# Fitting a minibinder to thymidylate synthase

The binder covered an exposed strand edge, the helix beside it and some nearby loops and aromatic side chains on thymidylate synthase from Methanomicrobia. It was a 65-residue minibinder, with a strand and connecting loops between two helices.

Target sequence (possibly one domain of the enzyme): MAIVSEIHNDLLLELPTILNDSGIKAMIVPQESAAMIARPQVEEICDRERIEVVFPKPFCDLHLEPQDDKLLVQRFIAEFGIGRPEVRVEVDRRGRIAHVAVLRSASCGSTWFVAKQLESIEVENKRELYDRISESHHSYPCTASMEKDRELGDTILHRAGYIIRAAVEAVLL

Starting binder: GVEELKRKAKEEARKLEKEMRERGIKLGKDVIVLAIPDGEITEEEREELKEYIREYLEEKRRRYQ

The predicted pose of the binder on its target:
């Protein structure tokens, strides 16, 4: 498995062949900036070389759909617990968050940081909860771009913040 | 130049590996971080960087065996 950070498009097009020659059969290409890459061309080459490839935007959105047949990527996510955040919330008898357990985290550690900041918040106070998530995420040094991404229609940094919020919402309704 | 690009590539890869480990993310022997900073490159520089990538990958695999 190769994790490919910031590579020139011409080299990215040649990388699948180089990886295959080295016995590497999967790559993760995180998109942390608004820079365009030759994704369709890279995917075509990876299909020919039998290399699994994914382009999470940002890295913390690393996930597979149920129909994806990318066993090496699936194994990486499962073994390391890296990707789209998944959490579990423990609530005390007073209806306050006692603990937020991180089951899968962003690679940059923002998921653990946000999870810690939610302790003691009343679960029913949705406004305070969402404000704390947003505040905590924005205060964390994230490498995602503040440039508006054409494909997302928003900044990659804002996308990363919404991903964390969605993970908390999924367990709190 | 190419030597500067190689130096930056090694530095960026090492930085990303360290960041992942410090966050509690453990990279196994089969997980290799590769980085080459963006920039204009000539065709000759591209060929040299490809050879660098091959050598880098071989070194990383030997280290983890």
């Amino acid at each position: 498995m190769a994790i490919v950070s910031e590579i020139h498009n011409d080299l990215l097009l040649e990388l699948p062949t180089i990886l295959n020659d080295s016995g590497i059969k999967a790559m993760i290409v995180p998109q942390e900036s608004a820079a365009m890459i030759a994704r369709p061309q890279v995917e075509e080459i990876c299909d020919r070389e039998r290399i699994e490839v994914v382009f999470p935007k940002p890295f913390c959105d690393l996930h597979l759909e149920p129909q994806d047949d990318k066993l090496l990527v699936q194994r990486f996510i499962a073994e390391f617990g890296i990707g789209r955040p998944e959490v579990r919330v423990e609530v005390d008898r007073r209806g306050r968050i006692a603990h937020v357990a991180v089951l899968r985290s962003a690679s940059c550690g923002s998921t653990w940081f946000v999870a810690k900041q939610l302790e003691s918040i009343e679960v029913e106070n949705k406004r305070e909860l969402y404000d704390r998530i947003s505040e905590s995420h924005h205060s964390y040094p994230c490498t995602a771009s503040m440039e508006k991404d054409r494909e997302l229609g928003d900044t990659i940094l804002h996308r990363a913040g919404y991903i964390i919020r969605a993970a908390v919402e999924a367990v709190l309704l | 130049g190419v030597e500067e690009l190689k130096r930056k590539a090694k530095e960026e890869a090492r930085k990303l590996e360290k960041e992942m480990r410090e966050r509690g993310i453990k990279l196994g022997k089969d997980v290799i971080v590769l980085a080459i900073p963006d920039g204009e490159i000539t065709e000759e520089e591209r060929e040299e960087l490809k050879e660098y990538i091959r050598e880098y990958l071989e070194e990383k695999r030997r280290r983890y065996q």

All structures here were modelled, and every verdict on binding was computed from them rather than measured. Each step made one swap in the parent, meaning the best design up to that point.

## The loop after the binder's strand

Per the model, P37N probably lowered affinity for the target. The proline had only grazed target E6, yet the asparagine variant could not be placed reliably. Proline restricts the backbone, so it may have helped shape this loop.

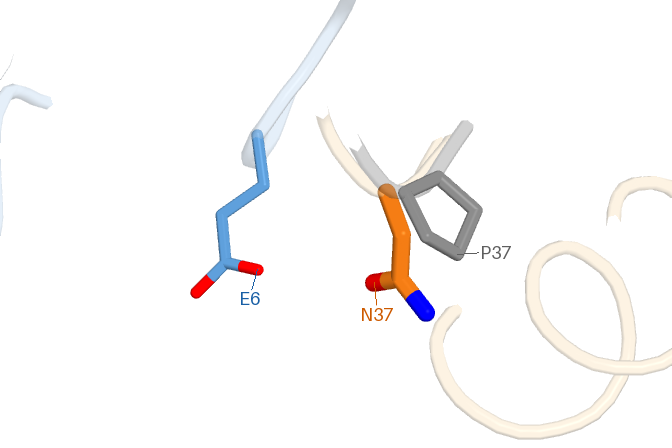
P37N beside target E6, with the old side chain in gray, the new one in orange and the target's residues in blue. Each close-up shows one of several predicted models, with close polar atoms joined by dashes; only those that persist from model to model count as bonds in the text.

In the G39P variant, predicted recognition of the target was poorer than in the parent. The glycine backbone had hydrogen-bonded to target H8, and with proline no dependable complex emerged. Proline lacks an amide hydrogen and cannot adopt many glycine conformations, either of which could have mattered.

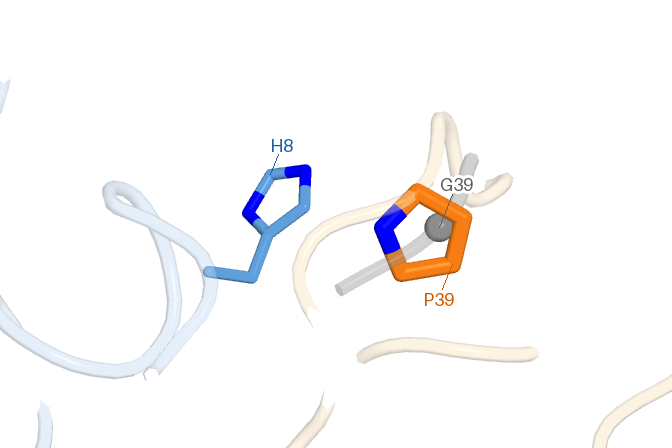
G39P next to target H8.

I41F seemed to diminish modelled affinity. Isoleucine had rested against target H8 and L11. The larger ring may have fitted poorly there, although the variant's placement was too uncertain to tell. The starting design remained the parent.

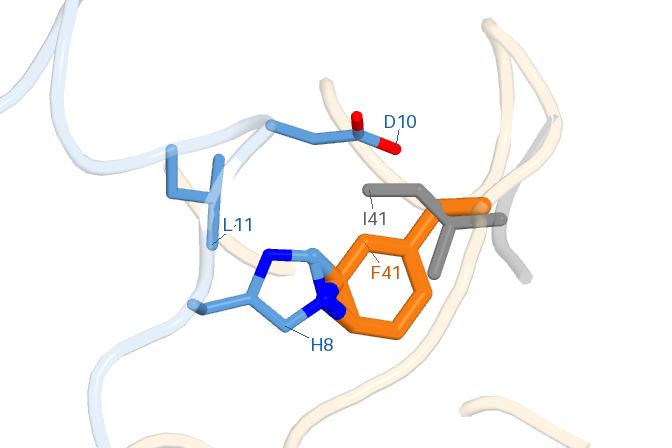
I41F with target H8, D10 and L11.

## The target's aromatic patch and helix face

The next step tried I25V, in the loop before the binder's strand, and binding rose, per the model. Isoleucine had contacted target I82, whereas valine lay against target F80. Binder E19 also gained contact with target C108, and binder M20 with target F59, suggesting that the smaller side chain let the first helix settle differently. This variant became the parent.

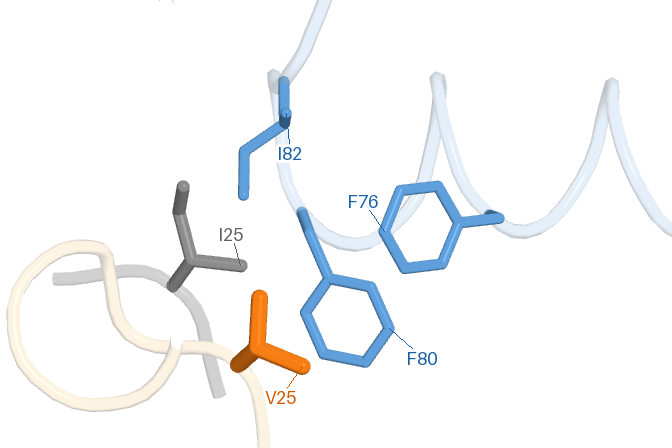
I25V with target F76, F80 and I82, the old binder superimposed on the new pose.

R54A, in the binder's second helix, probably weakened binding, according to the model. Arginine had leaned on target I18, which alanine hardly reached. The hydrocarbon stretch of a long charged side chain can supply useful packing, and apparently did here.

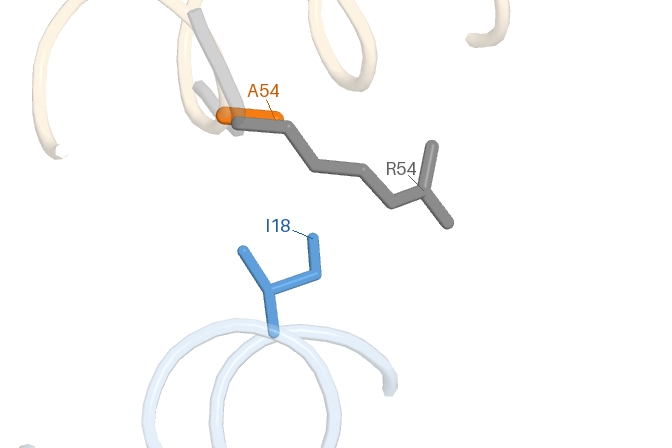
R54A opposite target I18.

## Along the paired strands

With V31W, predicted recognition was far poorer than in the parent. Valine had nestled against target I3 and F76, while the tryptophan variant gave no trustworthy arrangement. The indole was plausibly too bulky, and the strand also lost a beta-branched residue well suited to it.

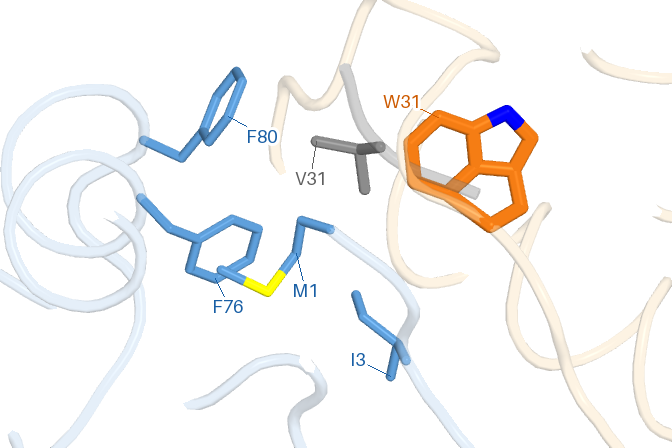
V31W overlaid on the earlier design's pose, with target M1, I3, F76 and F80.

I36L, just past the strand, appeared to enhance computed affinity. Isoleucine had packed against target I7, L11 and L15; leucine kept L11 and reached target V4. Moving the branch one carbon outward perhaps fitted the same bulk better between the target's strand and helix. The parent now carried I25V/I36L.

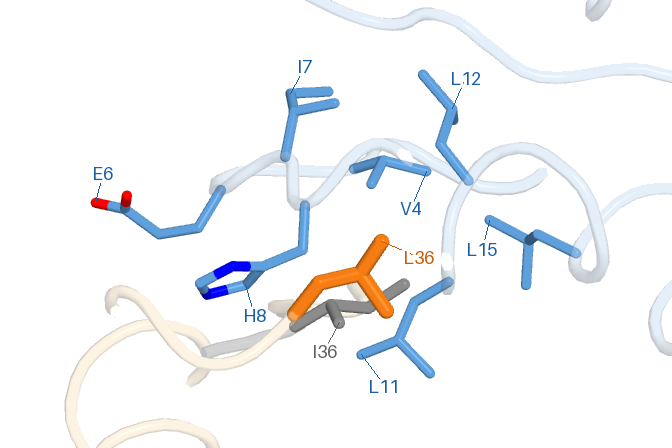
I36L among target V4, I7, L11, L15 and their neighbours.

L34A came next, and modelled binding dropped sharply. The backbone hydrogen bonds to target I3 and S5 survived, but packing against target L15 vanished. New contacts elsewhere, including a salt bridge from binder R54 to target D21, did not compensate. Strand pairing apparently needed a hydrophobic side chain behind it.

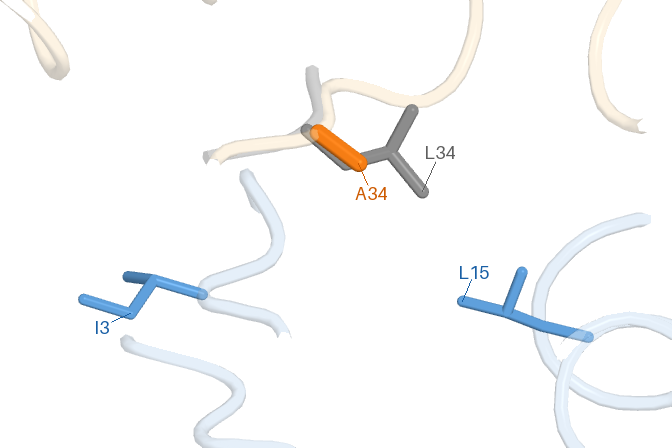
L34A with target I3 and L15.

## Around the target's helix

The model indicated that R54Q probably reduced affinity. Like alanine, glutamine scarcely met target I18, and a new hydrogen bond from binder E19 to target S107 did not rescue it. Both swaps suggested that arginine's reach mattered.

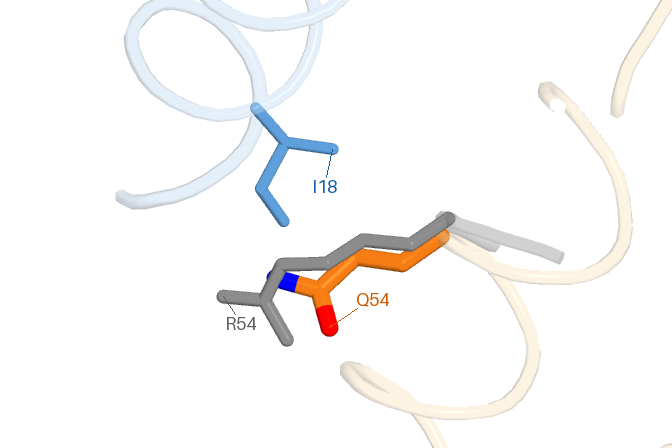
R54Q opposite target I18.

When P37N was tried on the I25V/I36L parent, predicted recognition fell below that parent's. Proline's backbone hydrogen bond to target H8 gave way to backbone pairing of binder N37 and D38 with target E6. Meanwhile binder L36 lost target L11, binder G39 lost its bond to target H8, and binder D30 approached the like-charged target E79. As before, the likely lesson was that proline held the loop in a useful shape.

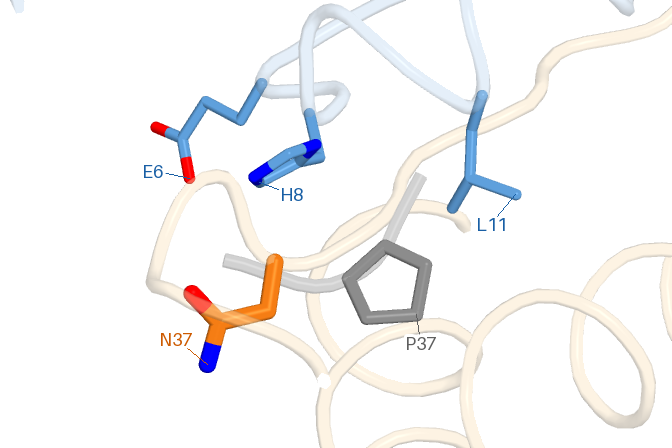
P37N with target E6, H8 and L11.

L49I seemed to cost affinity in the model. Both isomers packed against target L11, so the local contacts did not explain it. Binder R23 lost a hydrogen bond to the backbone of target C108, and isoleucine's weaker preference for helices may have contributed.

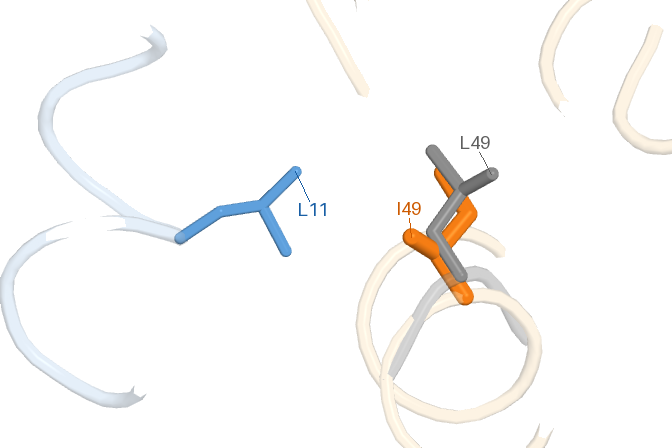
L49I against target L11.

On trying K50H, computed binding fell steeply. Lysine had lain along target E14 and I18 and formed a salt bridge with E14. Histidine kept the packing but offered a hydrogen bond instead. Since histidine is mostly neutral, lost charge pairing was a likely cause, though binder M20 and R23 also lost contacts.

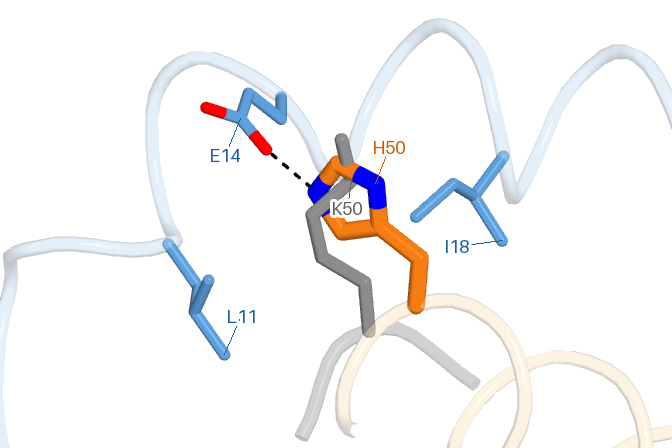
K50H with target L11, E14 and I18.

Per the model, R46W probably lowered affinity a great deal. Tryptophan spread over target D10, L11 and E14, but arginine's salt bridge to E14 was gone, as were some distant contacts. Together with K50H, this suggested that the acidic patch valued positive charge above added bulk.

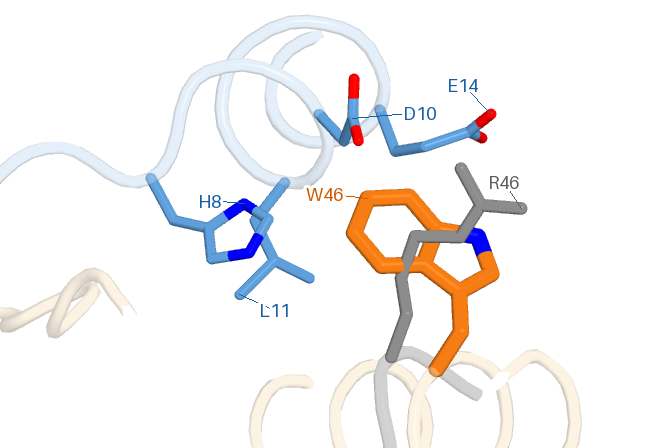
R46W with target H8, D10, L11 and E14.

In the L57I variant, predicted recognition improved over the parent. Leucine had packed against target I24, whereas isoleucine only brushed target I18, L19, S22 and I24. The benefit may have been indirect: binder I32 gained packing with target A2 and I24, and binder L34 with target V4, although binder M20 and V31 gave some up. Binder E47 also no longer sat near the like-charged target E14. The swap was kept, making the parent I25V/I36L/L57I.

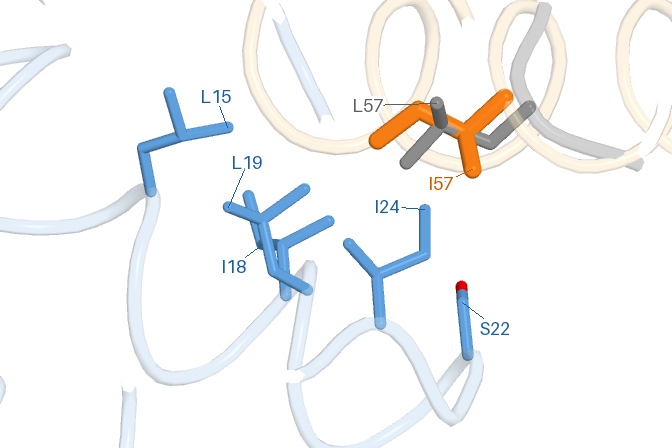
L57I among target L15, I18, L19, S22 and I24.

## The rim of the interface

E12R, in the binder's first helix, appeared to diminish predicted affinity. It turned a like-charge pairing with target E6 into a salt bridge, which looked attractive locally. However, binder L16 lost target S5, and binder I32 lost target A2 and I24. That packing may have been worth more than the ion pair.

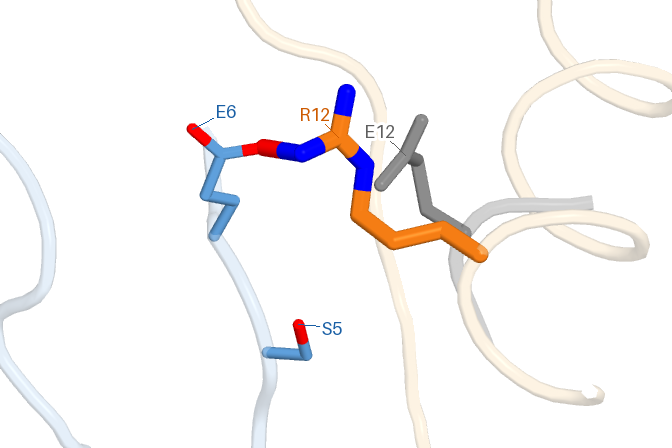
E12R beside target S5 and E6.

R61Q was tried, and binding dropped, per the model. Glutamine preserved the hydrogen bond to the backbone of target S22 but not arginine's contact with target I24. Side-chain length may again have counted, though binder E12 and L16 lost contacts as well.

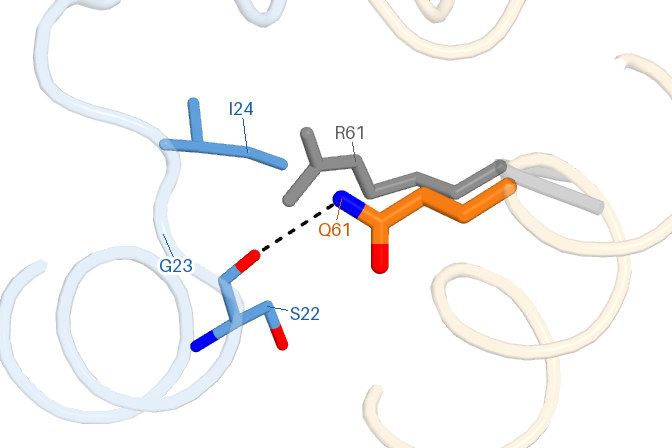
R61Q with target S22, G23 and I24.

By the model's estimate, D38T probably lessened affinity. Aspartate had skimmed target I7 and H8, and threonine merely skimmed these and target E6, offering no clear local explanation. Elsewhere, binder R23 gained hydrogen bonds while binder D30 lost its backbone pairing with target M1.

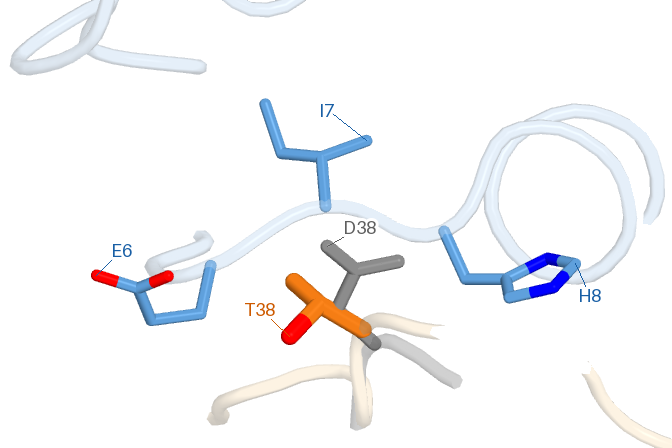
D38T near target E6, I7 and H8.

For A13Q, computed recognition was much poorer than in the parent. Alanine had lightly touched target S5, and glutamine made no lasting target contact. The larger residue may have displaced the first helix, since binder L16 and I32 lost packing. E12R had the same losses with a smaller penalty, however, so they did not explain the size of the drop.

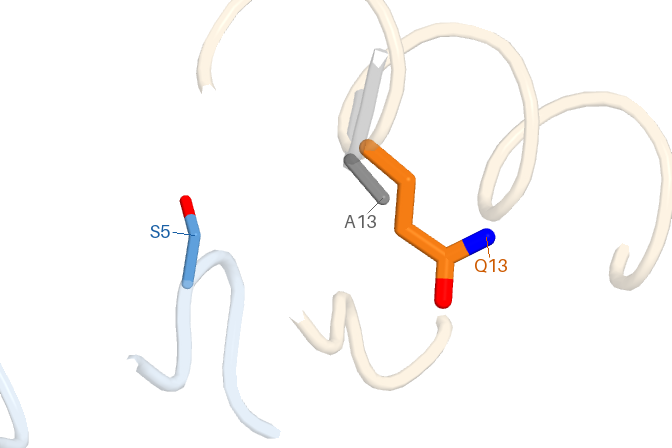
A13Q near target S5.

## The interface as a whole

The best design overall was I25V/I36L/L57I. It was predicted to bind far better than the start, with a confidently modelled interface.

Final binder: GVEELKRKAKEEARKLEKEMRERGVKLGKDVIVLALPDGEITEEEREELKEYIREYIEEKRRRYQ

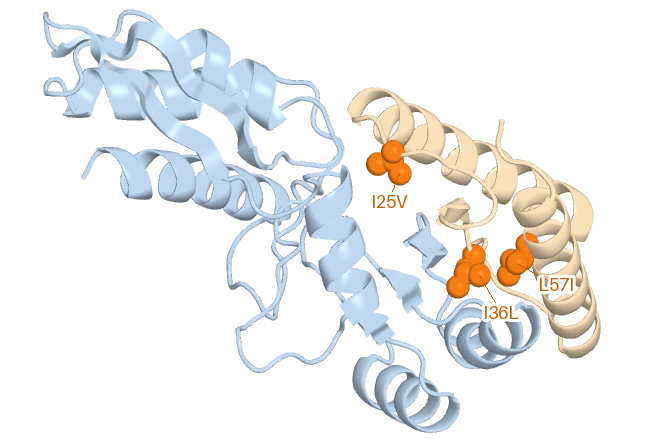
The final complex, with the target in pale blue, the binder in pale orange and the side chains that differ from the start as orange spheres.

The predictions favored a binder whose backbone, from D30 to L36, paired with the target's stretch from M1 to E6, backed by well-fitted aliphatic side chains. On the binder, that meant a compact V31 against target F76, L34 reaching target L15, and leucine at position 36 between target V4 and L11. Valine was preferred to isoleucine at binder position 25, and isoleucine to leucine at 57, while position 49 did better with leucine.

Along the target's helix, the models favored positive charge at binder R46 and K50 facing target E14, and long arginines at binder positions 54 and 61 reaching target I18 and I24. The binder's loop fared best with P37, D38, G39 and I41 retained, and its first helix with E12 and a small A13. The predictions argued against large aromatics at binder positions 31, 41 and 46, against trimming side chains that reached hydrophobic partners, and against gaining a salt bridge at the rim at the expense of packing.